# Minibinder design against a PadR family transcriptional regulator

The target is a PadR family transcriptional regulator.

Target sequence: MVPCPEAMRIGSMVKFYTLCLLKEGPKHGYDLLTQLKVKLDSGISTSQVYPFLASLEKHGYIAVKRTGQRGKKVYRLTAEGQLFVNGFLQRFGDLVHLALEPKLRSCTHCGCKLLEGGVQERMGGRKLTFCCHHCAGSFRKMHH

Starting binder sequence: QDAEEKFSEKAEEIREAIRNGEITSMDEVEELLREMLKEFIEENRKEWKAKYKGASEEERRELHEKQLEFRKQVVLELQEFMILFLSKMV

This is the structural model for those sequences.
Amino acid sequence: MVPCPEAMRIGSMVKFYTLCLLKEGPKHGYDLLTQLKVKLDSGISTSQVYPFLASLEKHGYIAVKRTGQRGKKVYRLTAEGQLFVNGFLQRFGDLVHLALEPKLRSCTHCGCKLLEGGVQERMGGRKLTFCCHHCAGSFRKMHH
Amino acid sequence: QDAEEKFSEKAEEIREAIRNGEITSMDEVEELLREMLKEFIEENRKEWKAKYKGASEEERRELHEKQLEFRKQVVLELQEFMILFLSKMV
């Protein structure tokens, strides 16, 4: 049984999406909060975001610069932060890629997803995939 | 015990090792996850093929759905590992 991510791990998702947003480019703190609220569809507060930003700064992964007339903080990834975030996301992507081999296919008739098996038929010079002979037969009748 | 249940048990073992500080590097986590994925995806595929060979067409459609659901479960577990590692390390 796979647990529901939204129900169980909001705080950790805040950390994950904050890194993704910083990878896009420099951000003000309230820009981060606004975008996190959209992504997580929840009432994210400064108490959930700013301690993580402080930890990132302590680790040398971000730099903070005050700009403008109000001294608003802008957060940006350092060179070390870029390496950390890029390496982290690349490792995740590589594992996901491994988990999804072979490539998913769809039944041409019913849309059922399959990883292997099924029926292959050549029609009009194209190789079409079906989950079973019934779907292949139905497709032939409907598109004769 | 099917591959899906074995995967869940192994995944929890690795998560507990991360929580307890027995595994502290991202390289080590990635290596263990990669080994786990290769083993249990292949085991799931073998189990699927065995059931598929003698199955009716209705049963084969159901087996396709279950295989897809297993791979979706694996991806969600990978997301949980990455989130757990971030929580522990930063």

Every structure and every effect on binding described here is predicted by computation rather than measured.

1. The first candidate makes R45F in the starting binder, the initial baseline. Arg45, in helix 2, forms a salt bridge with target Glu116. Predicted binding is about the same, so the mutation is not kept. Phe45 rests on target Pro102 and Leu115, and this nonpolar contact may offset the lost charge pair.

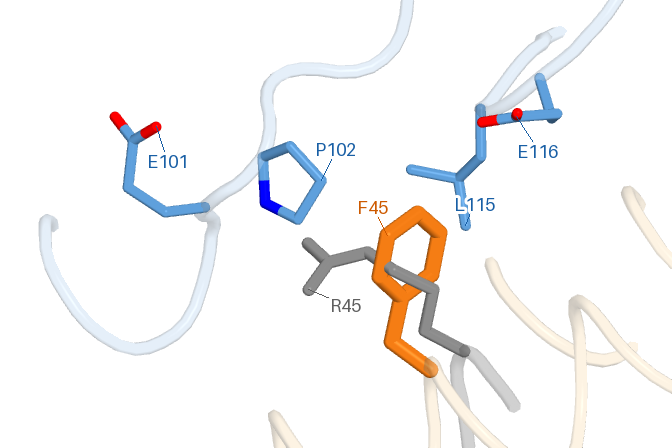
R45F with target Glu101, Pro102, Leu115 and Glu116; the old side chain is gray, the new one orange and target residues blue. In every panel, a dashed line is a polar contact in that particular model; the description keeps to bonds found in a majority of the models.

2. Q73N+Q79L alters helix 3, where Gln73 has no lasting target contact and Gln79 lies against target Phe92. Predicted binding is stronger, and this candidate becomes the baseline. Leu79 reaches target Met13, Phe16 and Phe92, while Asn73 only grazes target Arg9. Leucine plausibly suits that hydrophobic patch better than glutamine, although neither mutation is tested alone.

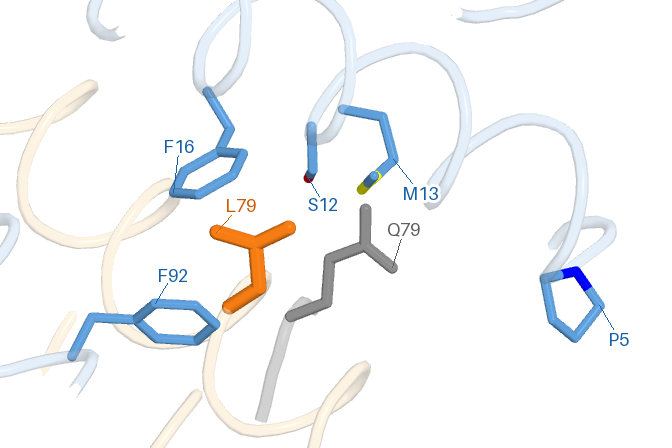
Q79L with target Met13, Phe16 and Phe92.

3. K49G+R61I replaces Lys49, a helix 2 residue salt-bridged to target Glu116, and Arg61, a helix 3 residue brushing target Cys110, Cys131, Cys132 and Cys135. Predicted binding hardly changes, and the baseline stands. Gly49 skims target Leu115 and Ile61 leans on target Lys113, perhaps compensating for the missing salt bridge.

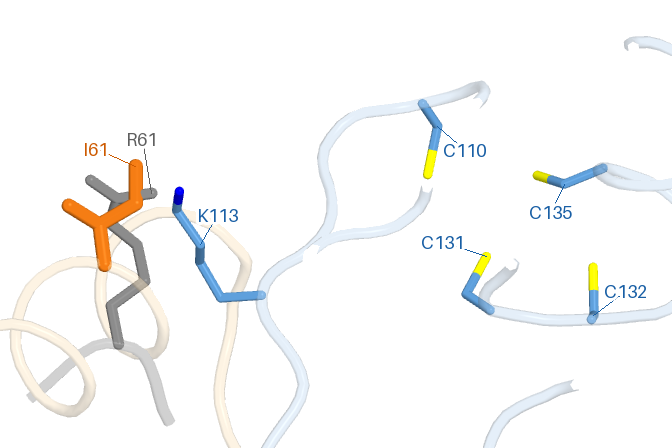
R61I with target Cys110, Lys113, Cys131, Cys132 and Cys135.

4. R61E reverses the charge of the same arginine beside the target's cysteines. The mutation is predicted to be neutral and is dropped. Glu61, like isoleucine, settles against target Lys113, which suggests that charge matters little at this position.

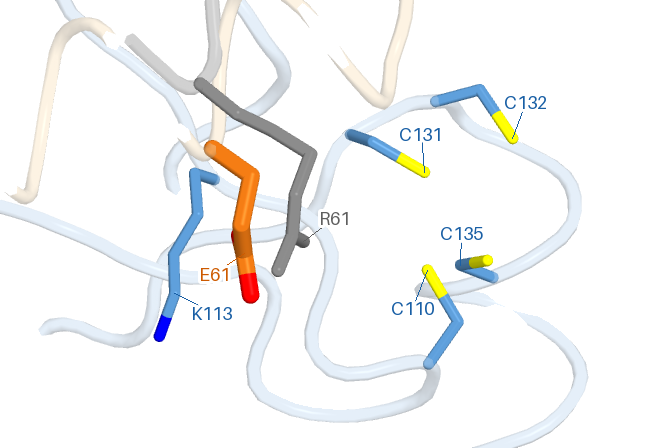
R61E with target Lys113 and the neighboring cysteines.

5. L33M changes a helix 2 leucine that touches target Leu95. Predicted binding stays level, so leucine remains. Met33 meets the same partner, and either hydrophobic side chain appears able to cover it.

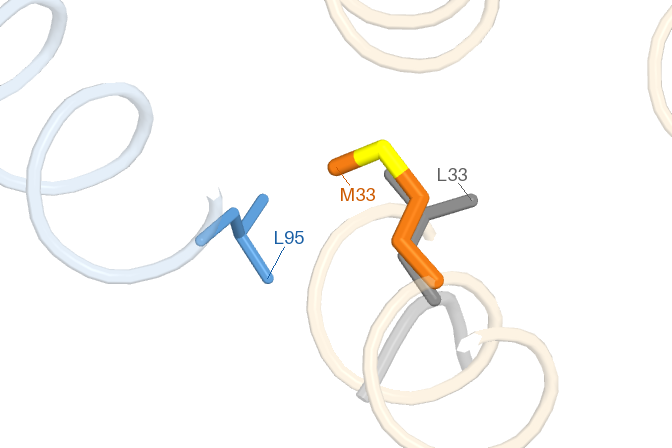
L33M with target Leu95.

6. Q67A shortens Gln67, which sits in helix 3 against target Leu115. The baseline is retained, as predicted binding is much the same. Ala67 still touches that leucine, so the glutamine amide seems to add little in this baseline.

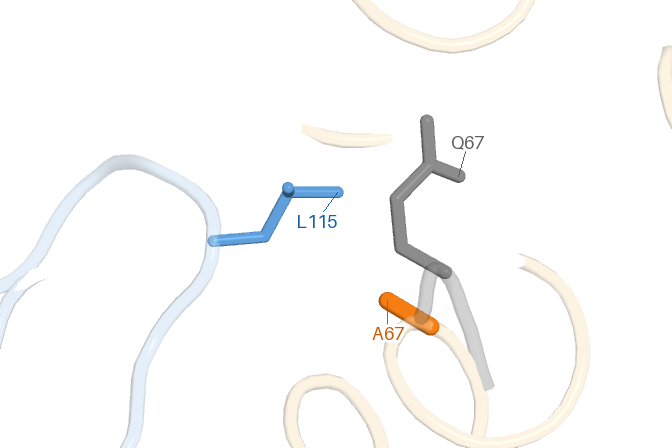
Q67A with target Leu115.

7. M82F places an aromatic ring in helix 3, where Met82 contacts target Phe88, Arg91 and Phe92. No real change in binding is predicted, and methionine stays. Phe82 keeps those partners and adds target Leu95, but binder Met26 and Ile83 lose touch with target Phe88. The ring may simply redistribute the packing.

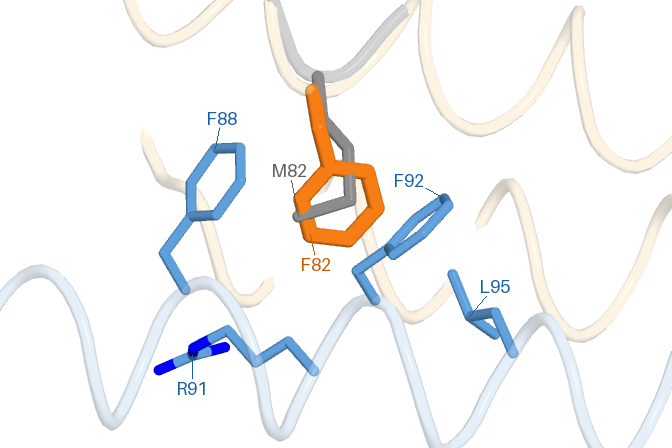
M82F with target Phe88, Arg91, Phe92 and Leu95.

8. R71L removes a helix 3 arginine that hydrogen-bonds to the target backbone at Ala99 and Glu101 and touches target Leu100 and Leu115. Predicted binding holds steady, and the mutation is not adopted. Leu71 lies among target Leu100, Leu104 and Leu115, where hydrophobic contact apparently makes up for the hydrogen bonds.

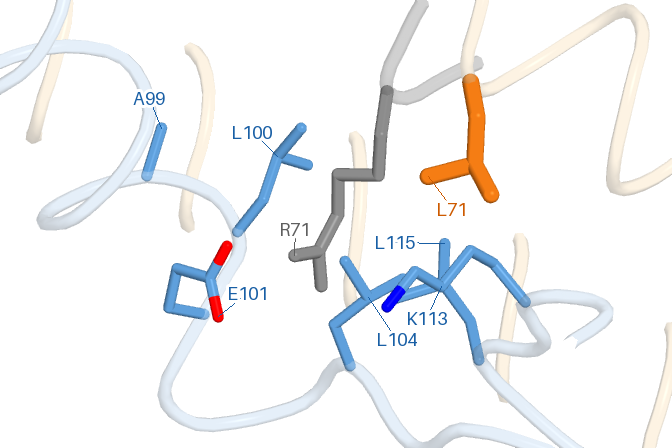
R71L with target Ala99, Leu100, Glu101, Leu104 and Leu115.

9. E80Q+L86M changes helix 3 at Glu80, which forms a salt bridge and a backbone hydrogen bond with target Arg9, and Leu86, which contacts target Phe52 and Phe84. The pair leaves predicted binding about where it was and is set aside. Gln80 hardly reaches its partner, while Met86 adds target Leu19 and Phe88. A loss and a gain may cancel.

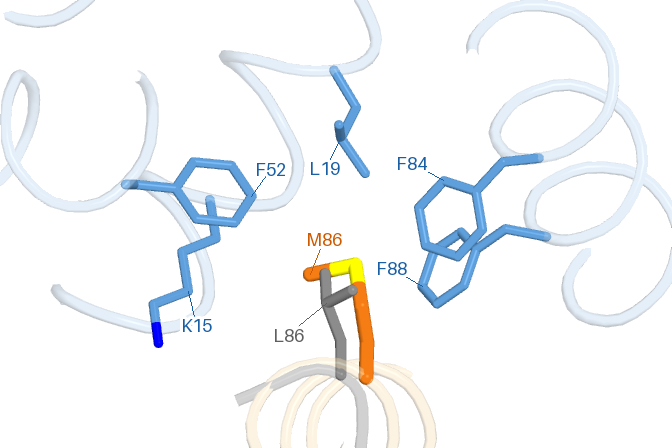
L86M with target Leu19, Phe52, Phe84 and Phe88.

10. R71I again replaces Arg71, with its hydrogen bonds to the backbone of target Ala99 and Glu101 and its contacts with target Leu100 and Leu115. The mutation is predicted to improve binding and enters the baseline. Ile71 rests against target Lys113 and Leu115. Since leucine brings no gain here, isoleucine's branched shape probably matters beyond removal of the charge, though the contacts do not show how.

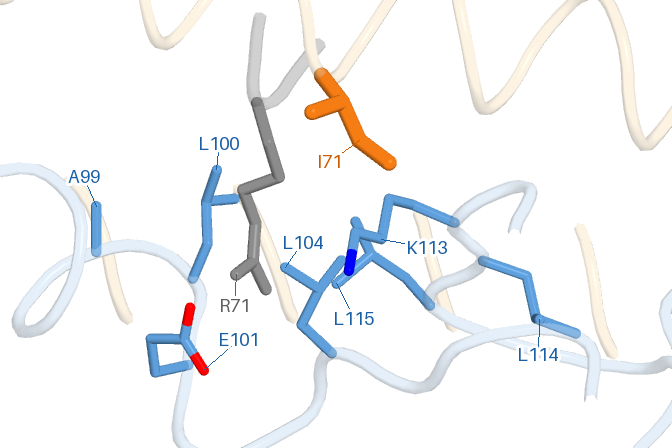
R71I with target Ala99, Leu100, Glu101, Lys113 and Leu115.

11. H64W enlarges His64 in helix 3, which touches target Cys112 and Cys131 and hydrogen-bonds to the backbone of target Lys113. Predicted binding is much weaker, so histidine stays. Trp64 contacts target Leu104, Lys113, Leu114 and Leu115, but the hydrogen bond is gone and the binder shifts on the target. The larger ring probably cannot fit where histidine does.

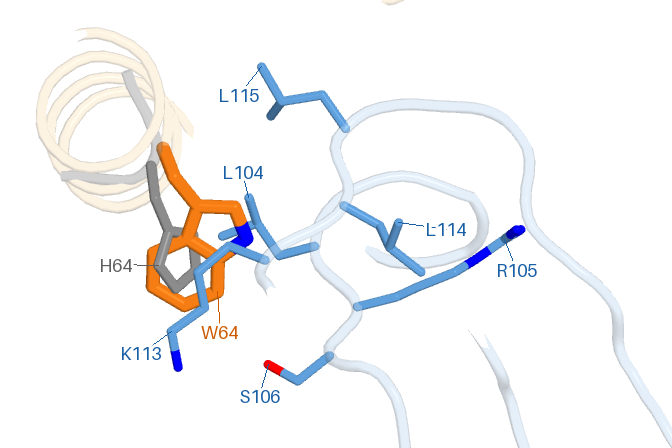
H64W with target Leu104, Lys113, Leu114 and Leu115, the old binder overlaid on the new pose.

12. M26F+S87D changes Met26 in helix 2, whose backbone hydrogen-bonds to target Arg91, and Ser87 in helix 3, which hydrogen-bonds to target Lys15. Together they strengthen predicted binding, and both join the baseline. Phe26 nestles against target Phe84, Phe88 and Arg91, and Asp87 forms a salt bridge with target Lys15. Aromatic packing, charge pairing or both could be responsible.

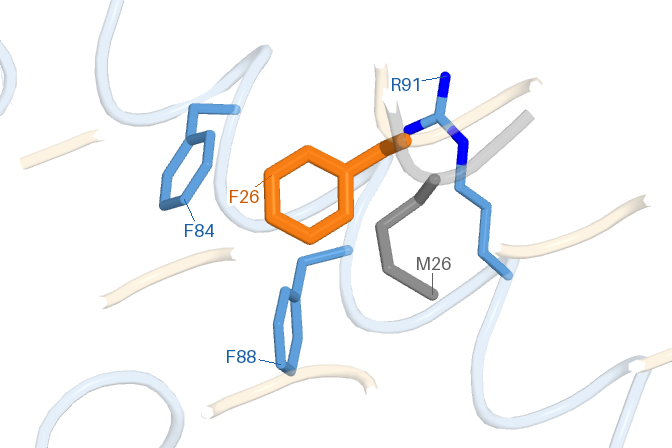
M26F with target Phe84, Phe88 and Arg91, the old binder overlaid on the new pose.

13. E30D shortens Glu30 in helix 2, which forms a salt bridge with target Arg91, touches target Leu95 and lies near the like-charged target Asp94. Predicted binding is essentially unchanged, and glutamate is kept. Asp30 makes only glancing contact and loses the salt bridge. A new one between binder Arg34 and target Asp94 may compensate.

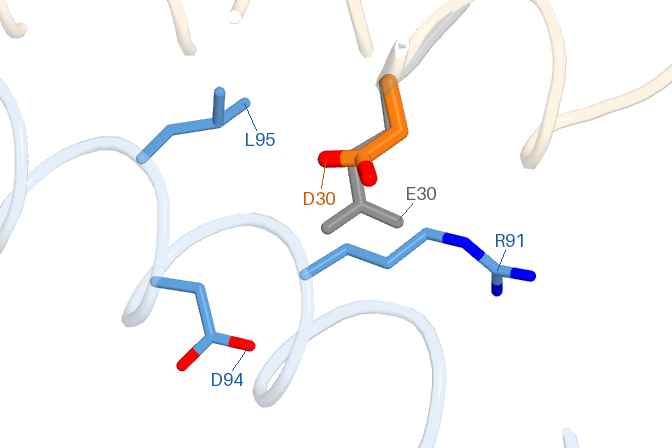
E30D with target Arg91, Asp94 and Leu95.

14. V75I+V90Q alters Val75, in helix 3 against target Phe92 and Val96, and the terminal Val90, against target Ser55, His59 and Tyr61. This candidate is predicted to bind about as well as the baseline and is not carried forward. Ile75 adds target Leu100, while Gln90 hydrogen-bonds to target Ser55 and keeps His59 but leaves Tyr61. Both sites seem to have some spare room.

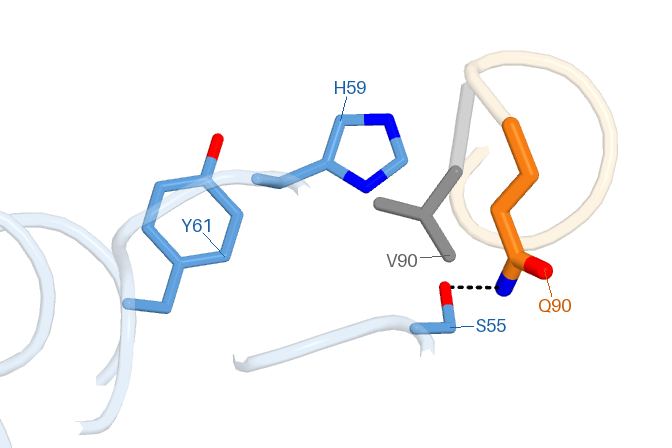
V90Q with target Ser55, His59 and Tyr61.

15. E30D+L78S combines shortening Glu30, the partner of target Arg91, with replacing Leu78, which touches target Leu95 from helix 3. Little difference in binding is predicted, and the baseline stands. Asp30 has no consistent target contact, and Ser78 lies against target Phe92 and Leu95. Neither original side chain seems essential, perhaps because binder Ile41 picks up target Ala99 and Leu100.

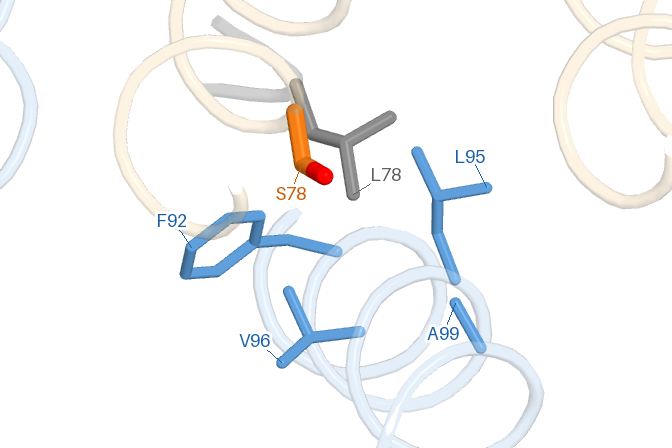
L78S with target Phe92, Leu95, Val96 and Ala99.

16. E30I+Y52D changes helix 2 at Glu30, salt-bridged to target Arg91, and Tyr52, which covers target Glu116 and Gly117 and hydrogen-bonds to the former's backbone. The pair is predicted to impair binding severely and is discarded. Ile30 touches target Arg91 without a charge pair, and Asp52 contacts target Gly117 and hydrogen-bonds to the backbone of Gly118. Because E30D loses the salt bridge harmlessly, trading a ring for an acid near target Glu116 is a plausible cause, but Ile30 cannot be excluded.

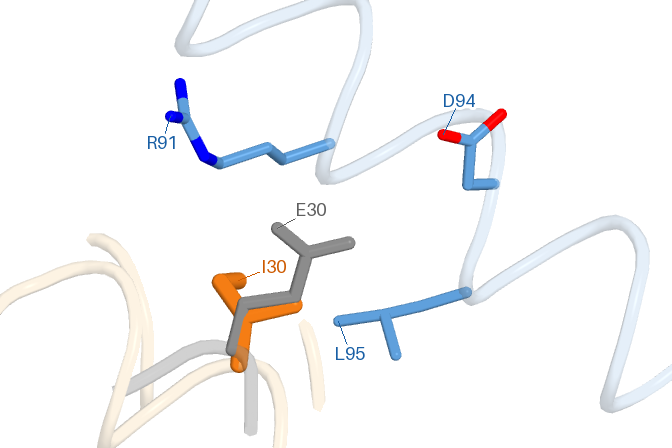
E30I with target Arg91, Asp94 and Leu95.

17. K38R swaps a helix 2 lysine that only brushes target Leu98. With predicted binding unmoved, lysine stays. Arg38 makes the same faint contact, as might be expected of a similar residue at the interface's edge.

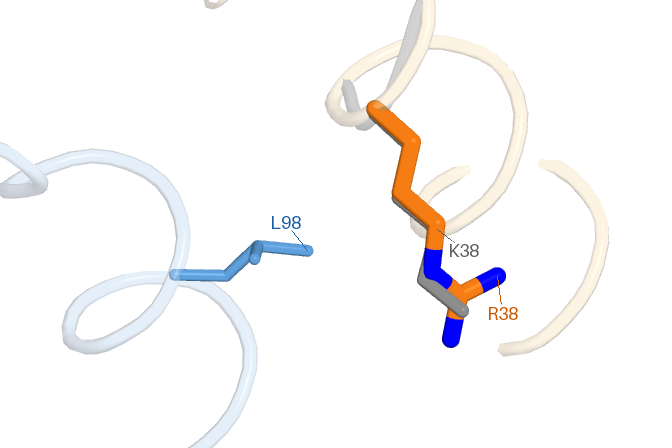
K38R with target Leu98.

18. R45A+Q67F replaces Arg45, now against target Pro102, and Gln67, which now touches target Leu115 and hydrogen-bonds to target Glu116. Predicted binding is far weaker, and neither mutation is kept. Ala45 falls out of regular contact, Phe67 meets target Leu104 and Leu115, and binder Tyr52 loses its hydrogen bond to target Glu116. R45F and Q67A are tolerated in earlier baselines, so too little bulk at 45, too much at 67, or both may be the cause.

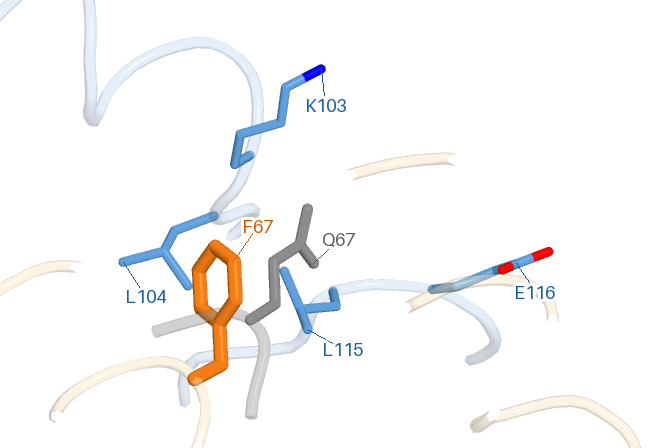
Q67F with target Lys103, Leu104, Leu115 and Glu116.

The best design overall is candidate 12, which carries M26F+R71I+Q73N+Q79L+S87D. Its predicted binding is far stronger than that of the starting binder, and its interface is modelled with confidence.

Final binder sequence: QDAEEKFSEKAEEIREAIRNGEITSFDEVEELLREMLKEFIEENRKEWKAKYKGASEEERRELHEKQLEFIKNVVLELLEFMILFLDKMV

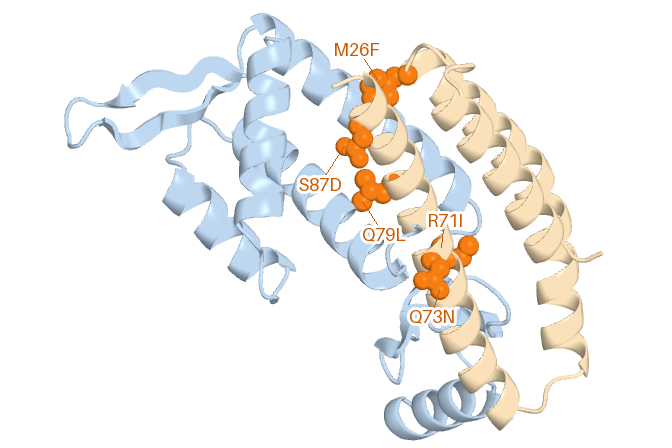
The final complex, with the target pale blue, the binder pale orange and side chains that differ from the start as orange spheres.

The predictions favor a hydrophobic binder face over target Phe16, Phe84, Phe88, Phe92 and Leu95, supplied by binder Phe26, Leu33, Leu79, Met82 and Leu86. Beside it, the binder's acidic Asp27, Glu80 and Asp87 pair with target Arg91, Arg9 and Lys15, respectively. Phe26, Leu79 and Asp87 each arrive with another mutation, so their individual contributions are uncertain. Around target Leu115, the predictions prefer isoleucine at binder position 71 to either arginine or leucine.

Along the target loop from Lys113 to Gly118, the predictions favor keeping binder Tyr52, His64 and Gln67, which combine packing with hydrogen bonds. The changes to avoid are tryptophan at 64 and the pairs E30I+Y52D and R45A+Q67F, all of which alter contacts with that loop. Binder positions 33, 38, 61 and 82 accept the substitutions tried without benefit, and touching more target residues does not by itself strengthen predicted binding.